The target was an aminotransferase class I/II-fold pyridoxal phosphate-dependent enzyme from Streptomyces, possibly a single domain of it.

Target sequence: MAWEHLLQELLTADLTAELSKRRSALDERRQATLNALAVVPGVHVDADARGAFFVFADVSGTHGLRSGDRTISSAADFAELLLAQANVAVVPGSDFAAPDHVRISYTVSPDRLTEALERTGAFVAGLT

Starting nanobody, numbered sequentially rather than by an antibody scheme: EVQLVESGGGLVQAGGSLRLSCVASGITRPLDFTAWYRQPPGNERDWVATIVRSMTSYADSVKGRFTVSRDNAKNTLYLQMNSLEPEDTATYYCWDLFHSIWGQGTLVTVSS

Here is the predicted structure of the unmutated complex.
């Protein structure tokens, strides 16, 4: 019985170490996403707003700006136009009691994350 | 084996300049999403600058003084640091998203 408890403790320690490594890698990706968004005018990310697998970005700085003949007046407008014009999907924060925010996933592949951030930056830069 | 190796650190007087390099070897993907961080002695690692393809962003404390750039032909990232202040004293690290890897760091000491 003592040998079985030791074996279980060793297996548990291995899982804890692996989970810690995955958590650190996700945290690094989260920070990189926040830092990349810092260059996007009209978009503000609160570093203290923690969500597993997502960042929350305040897009109220884009309200009143135009994308073609459409005016952005809400986070829902922002999300709709970003999807339609840049093929980037984000979730408006009305579902999460954050009506001026969008939710952005950073757990997609590195290629998709890089493309999404570049396209979001270009979309916002094109607003008039 | 993928490696990032920083260089160009050293002792410099306040007001001076340094250019740091981060040379990547063994990479399987271009260095399209990378960042510079720094760790002051006895403190946490702080973000300095990020490149995502052509987009660059900077921490407020370094805006206007530091410039990040990339040379894809040499697989090298650069951090040009001007108007250095004693508060810039730290070990500087580069990081890459695609390979999930850190460099070993290069020490910058800015004397007053």
């Amino acid at each position: 019985m003592a040998w079985e408890h030791l074996l279980q403790e060793l297996l548990t320690a291995d899982l804890t170490a692996e989970l810690s490594k995955r958590r650190s890698a996700l945290d690094e990706r989260r920070q990189a996403t926040l830092n990349a968004l810092a260059v996007v005018p009209g978009v503000h990310v609160d570093a203290d707003a923690r969500g597993a697998f997502f960042v929350f970005a305040d897009v109220s700085g884009t309200h009143g700006l135009r994308s073609g003949d459409r005016t952005i007046s809400s986070a829902a407008d922002f999300a709709e136009l970003l999807l339609a014009q840049a093929n980037v999907a984000v979730v408006p924060g009305s579902d999460f009691a954050a009506p001026d925010h969008v939710r952005i996933s950073y757990t997609v592949s590195p290629d998709r994350l890089t493309e999404a951030l570049e396209r979001t930056g270009a979309f916002v830069a094109g607003l008039t | 084996e993928v490696q990032l190796v920083e260089s160009g650190g050293g002792l410099v007087q306040a007001g001076g300049s340094l250019r740091l390099s981060c040379v990547a070897s063994g990479i399987t993907r271009p260095l399209d999403f990378t960042a510079w961080y720094r760790q002051p002695p006895g403190n946490e690692r702080d973000w300095v600058a990020t490149i995502v393809r052509s987009m660059t962003s900077y921490a407020d404390s370094v805006k206007g003084r530091f410039t990040v750039s990339r040379d894809n032909a040499k697989n090298t990232l650069y951090l040009q640091m001007n108007s250095l202040e004693p508060e810039d004293t730290a070990t500087y690290y580069c990081w890459d998203l695609f390979h999930s890897i850190w460099g070993q760091g290069t020490l910058v000491t800015v004397s007053s």

Every structure and binding outcome here was computed, and none was measured.

## Mutant 1: V52L and F98H

Swapping V52L in CDR2 and F98H in CDR3 improved predicted binding over the starting design. V52 had packed against the target's T114 alone, whereas the longer leucine also reached L117 and E118 on the same helix. F98 had rested on the target's P110, D111 and T114. Histidine still packed against the first two and added hydrogen bonds to D111 and T114, which a phenyl ring cannot make. Either swap could have supplied the gain, and both were carried forward.

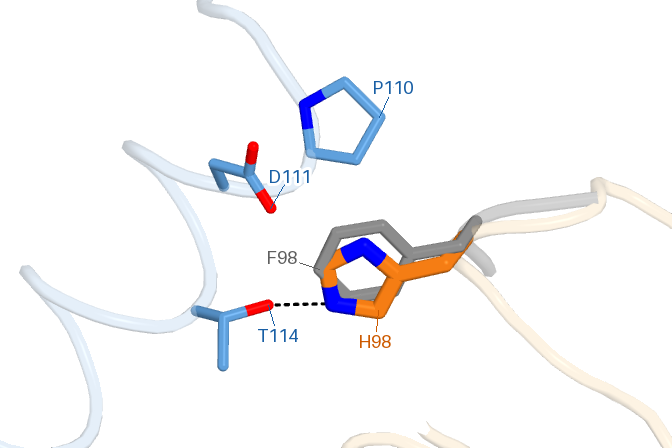
F98H beside target P110, D111 and T114, with the old side chain gray, the new one orange and target residues blue. In every panel, a dashed line is a polar contact in that particular model; the discussion ignores those that don't recur across predictions.

## Mutant 2: S57A and L97H

With S57A in CDR2 and L97H in CDR3, the nanobody was predicted to bind much more weakly than the best design so far, and it found no reliable pose. S57 had hydrogen-bonded to the backbone of target N35 and touched V39, while L97 had lain against target P110. Alanine lacks the hydroxyl for that bond, and histidine puts a polar ring on a nonpolar contact, so either could have been responsible.

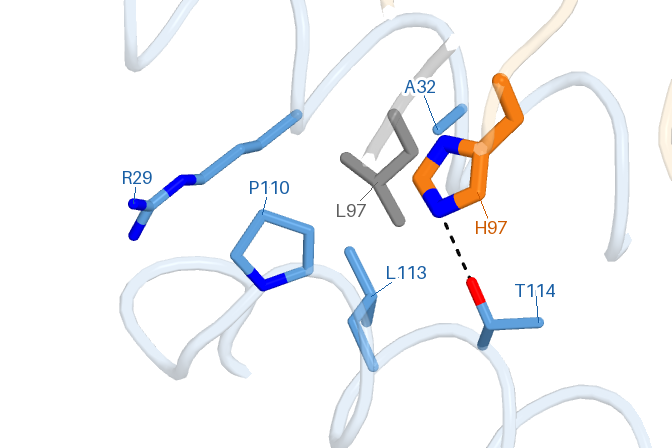
L97H with target R29, A32, P110, L113 and T114.

## Mutant 3: H98E

H98E sharply reduced predicted binding and left the nanobody without a dependable placement. The histidine had packed against target P110 and hydrogen-bonded to D111 and T114. Glutamate removed the ring and would bring a negative charge close to D111, so repulsion was a likely cause.

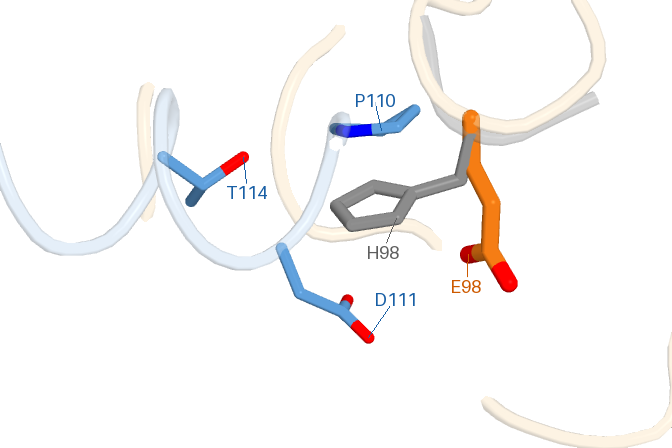
H98E, laid onto the earlier design's pose, with target P110, D111 and T114.

## Mutant 4: F33Y and R53H

Predicted binding was greatly reduced by F33Y in CDR1 together with R53H in CDR2, and the pose became uncertain. F33 had sat on a largely nonpolar patch formed by target A32, A36, T114 and L117, where an added hydroxyl might be hard to accommodate. R53 had formed salt bridges with target E115 and E118, which a shorter, mostly neutral histidine would struggle to replace. The two effects could not be separated.

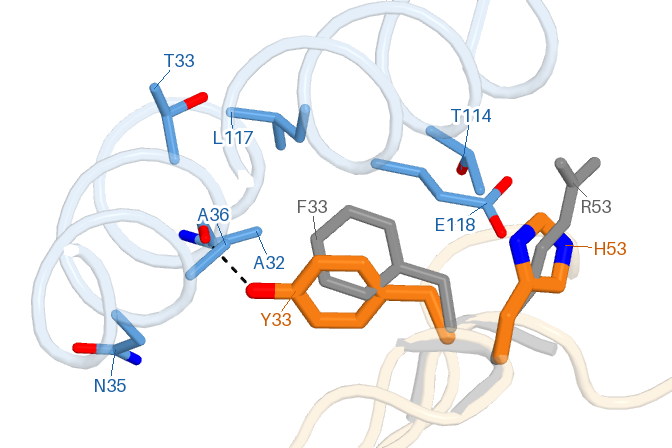
F33Y and R53H with target A32, T33, N35, A36, T114, L117 and E118.

## Mutant 5: R53N

The R53N mutant was predicted to bind far more weakly. Asparagine still touched target E118 and hydrogen-bonded to it, but both salt bridges were gone, and the binder's M55 lost its own contact with E118. A neutral hydrogen bond appeared to be a poor substitute for a long, positive side chain spanning two glutamates.

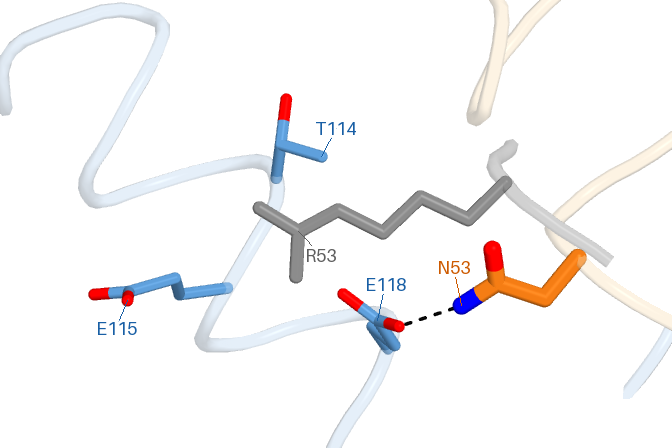
R53N with target T114, E115 and E118.

## Mutant 6: S100R

S100R, in CDR3, reduced predicted binding by a wide margin. The serine had made no consistent contact, and arginine gained one with target A25. However, the binder's W95 and W102 both lost their hydrogen bonds to target E28, and W95 stopped packing against it. The bulky newcomer probably disturbed an arrangement worth more than the contact it added.

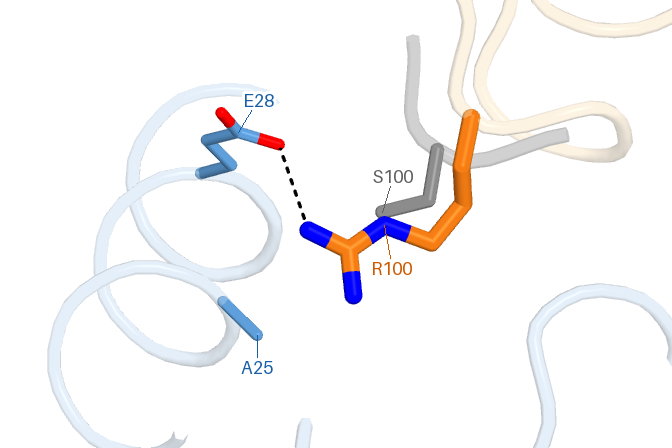
S100R with target A25 and E28.

## Mutant 7: R53H and T56I

Pairing R53H with T56I, both in CDR2, left predicted binding greatly reduced. Like asparagine, H53 packed against and hydrogen-bonded to target E118 but formed neither salt bridge. Position 56 only grazed target V39, as threonine or isoleucine. The lost charge was the likelier cause, although this pair did not isolate it.

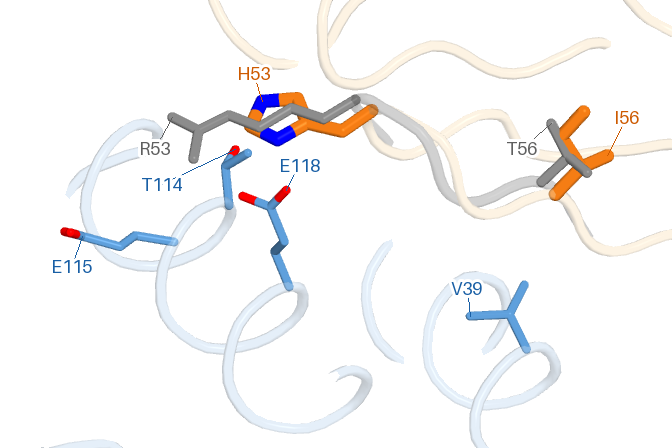
R53H and T56I with target V39, T114, E115 and E118.

## Mutant 8: D32L

After the CDR1 swap D32L, the nanobody was predicted to bind more weakly. The aspartate had only brushed target T114, and leucine made no lasting contact. Elsewhere, the binder's R53 lost its salt bridge to target E115, suggesting that D32 helped indirectly, perhaps by positioning that arginine.

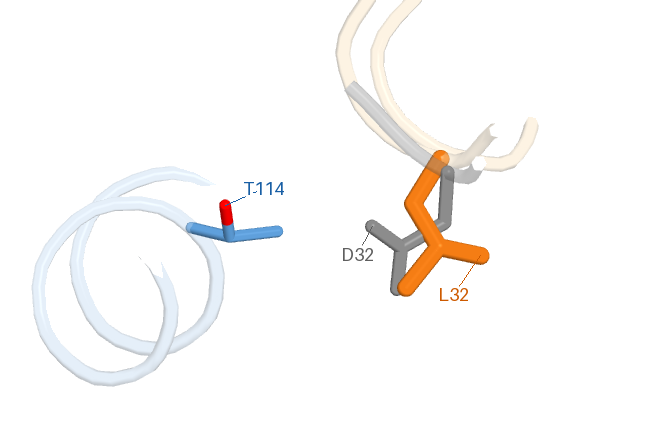
D32L with target T114.

## Mutant 9: H99Y

H99Y, in CDR3, improved predicted binding. Neither histidine nor tyrosine made a stable contact with the target, and the binder's neighboring H98 lost its hydrogen bond to target T114. The contacts therefore did not explain the gain, though an effect on loop shape was possible. Y99 joined L52 and H98 in the best design so far.

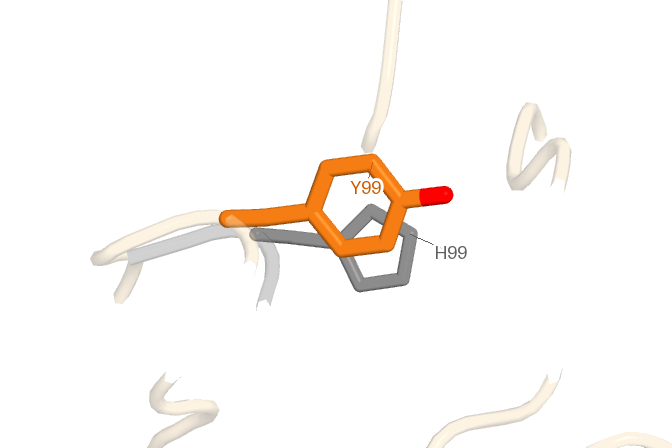
H99Y, with no target residue close enough to be drawn.

## Mutant 10: L52I

With L52I, predicted binding was essentially unchanged. Isoleucine kept leucine's packing against target T114 and L117, although it and the binder's M55 both lost touch with E118. A nonpolar side chain of this size seemed sufficient, however it was branched. Leucine was retained.

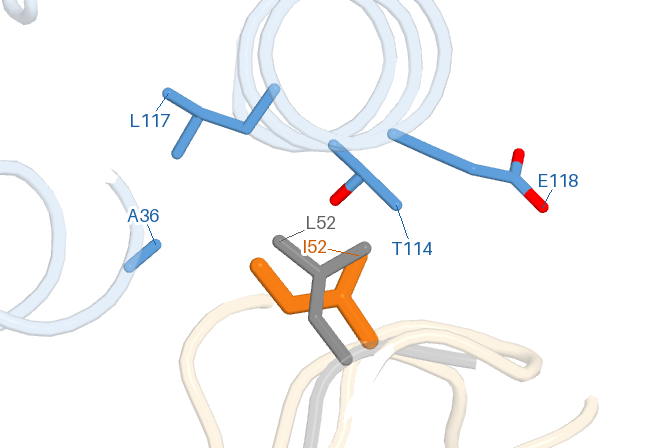
L52I with target A36, T114, L117 and E118.

## Mutant 11: R29V and L52V

The binder swaps R29V, in CDR1, and L52V gave a mutant predicted to bind much more weakly. Valine at 29 lost the salt bridge to target D111 and found no other partner. Valine at 52 only skimmed target A36, V39 and T114, where leucine had packed against T114, L117 and E118. The binder's S57 picked up target A38, but this apparently did not offset shortening two contacting side chains.

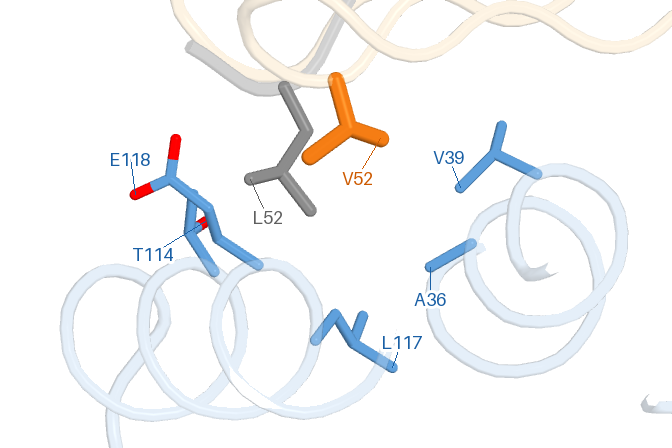
L52V with target A36, V39, T114, L117 and E118.

## Mutant 12: R29N

On its own, the binder swap R29N greatly reduced predicted binding. The salt bridge to target D111 disappeared, and asparagine held no regular contact in its place. The binder's L52 and R53 also came away from target T114, suggesting that the change affected how CDR2 sat on the helix.

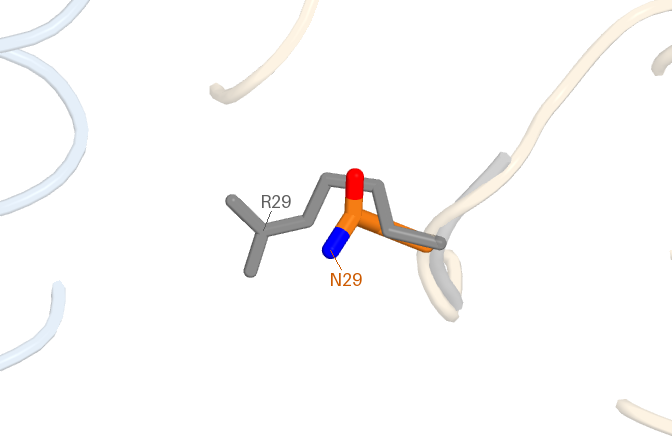
R29N, with the old binder laid onto the new pose and no target residue close enough to be drawn.

## Mutant 13: R29Y

Predicted binding stayed about the same with R29Y in the binder. Tyrosine also gave up the salt bridge and made only glancing contact with target D111, so positive charge was not essential here. Arginine and tyrosine are both larger than asparagine and valine, and size or reach may have mattered more. Arginine stayed in place.

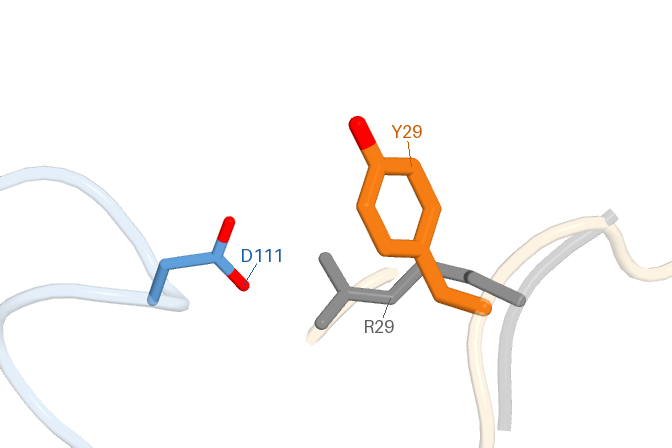
R29Y with target D111.

## Mutant 14: F33W and L97I

Together, F33W and L97I reduced predicted binding. Tryptophan kept phenylalanine's contacts with target A32, T114 and L117 and added T33, A36 and L113. Isoleucine at 97 held on to target P110 but lost leucine's contact with the target's R29. The binder's D32 also ended up near target D111, bringing two negative charges together. Any of these changes might have contributed.

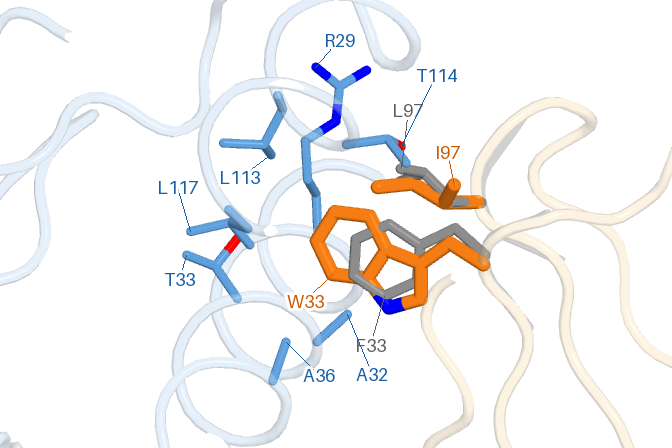
F33W and L97I with target R29, A32, T33, A36, L113, T114 and L117.

## Mutant 15: F33W

F33W alone was also predicted to bind more weakly than the best design so far, so it could lower the outcome without L97I. The larger ring touched target T33 and L113 as well as A32, T114 and L117. Extra contact did not mean a better fit, perhaps because tryptophan crowded a space between the helices that suited phenylalanine.

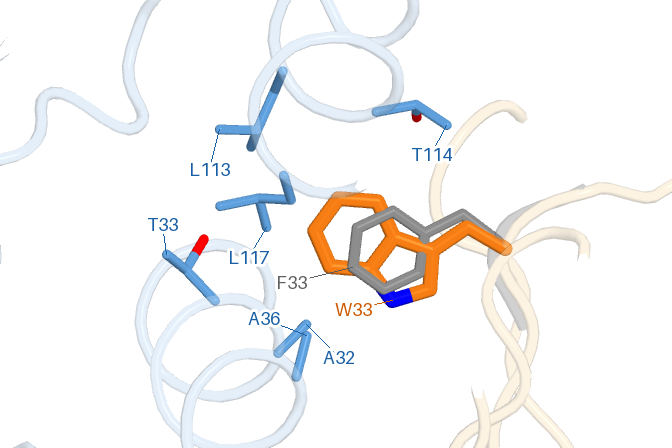
F33W with target A32, T33, A36, L113, T114 and L117.

## Mutant 16: T56I

With T56I as the only swap, the nanobody was predicted to bind more tightly. Isoleucine grazed target V39 just as threonine had, but the binder's adjacent M55 gained packing against target G121. The benefit may have come from a small adjustment of CDR2. This also pointed further toward R53H as the cause of the loss in mutant 7, though that design had lacked Y99. I56 was carried forward.

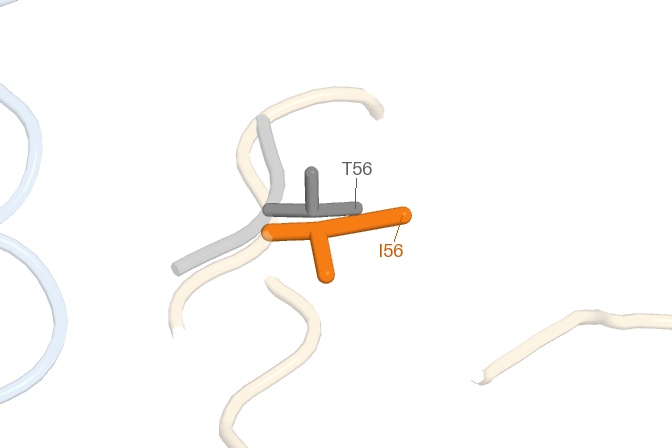
T56I, with no target residue close enough to be drawn.

## Mutant 17: F33S and R53Q

Combining F33S and R53Q reduced predicted binding severely, and no convincing pose emerged. Serine removed the ring that had covered target A32, T114 and L117, while glutamine removed the charge that had paired with E115 and E118. Both were plausible causes, and neither swap was kept.

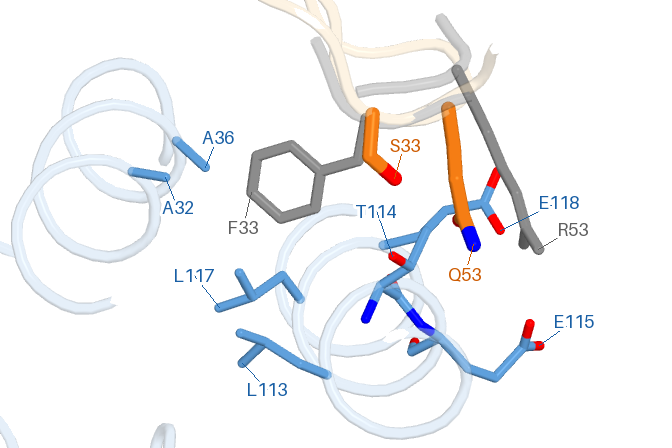
F33S and R53Q, laid onto the earlier design's pose, with target A32, A36, L113, T114, E115, L117 and E118.

## What the predictions favored

The best design overall was mutant 16, which carried V52L, T56I, F98H and H99Y. It was predicted to bind much more tightly than the starting nanobody, with moderate confidence in the modelled interface.

Final sequence: EVQLVESGGGLVQAGGSLRLSCVASGITRPLDFTAWYRQPPGNERDWVATILRSMISYADSVKGRFTVSRDNAKNTLYLQMNSLEPEDTATYYCWDLHYSIWGQGTLVTVSS

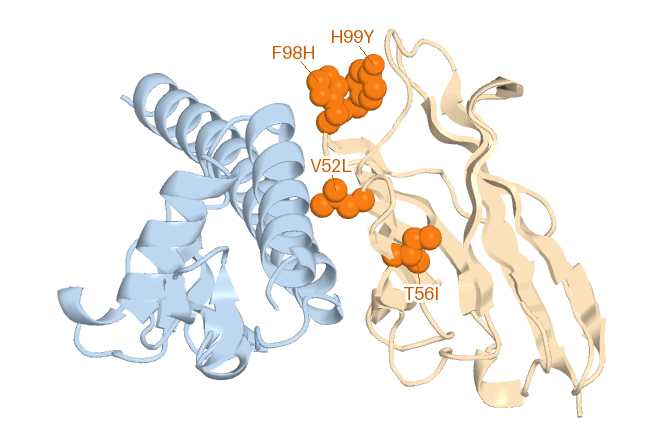
The whole final complex, with the target pale blue, the binder pale orange and side chains that differ from the start as orange spheres.

The predictions favored nonpolar packing on the target's helices, bordered by polar partners for its acidic residues. At the center, binder position 33 did best as phenylalanine against target A32, T114 and L117, and position 52 took leucine or isoleucine against T114 and L117. Position 53 favored arginine, bridging target E115 and E118, and every mutant that replaced it fared far worse. Position 29, near target D111, accepted arginine or tyrosine.

Around this core, the binder's W95 and W102 hydrogen-bonded to target E28, W47 and S57 met N35, M55 lay on E118 and G121, and L97 packed against the target's R29, P110 and L113. None of these was swapped alone, so their individual importance remained uncertain. The predictions also favored D32, I56 and Y99 in the binder, despite little or no direct contact. H98 arrived only as half of a pair and was not among the final model's main contacts.

The binder changes to avoid, by these predictions, were a neutral residue at 53, a small one at 29, tryptophan at 33, leucine at 32, a negative charge at 98 near target D111, and arginine at 100, which cost the hydrogen bonds to target E28.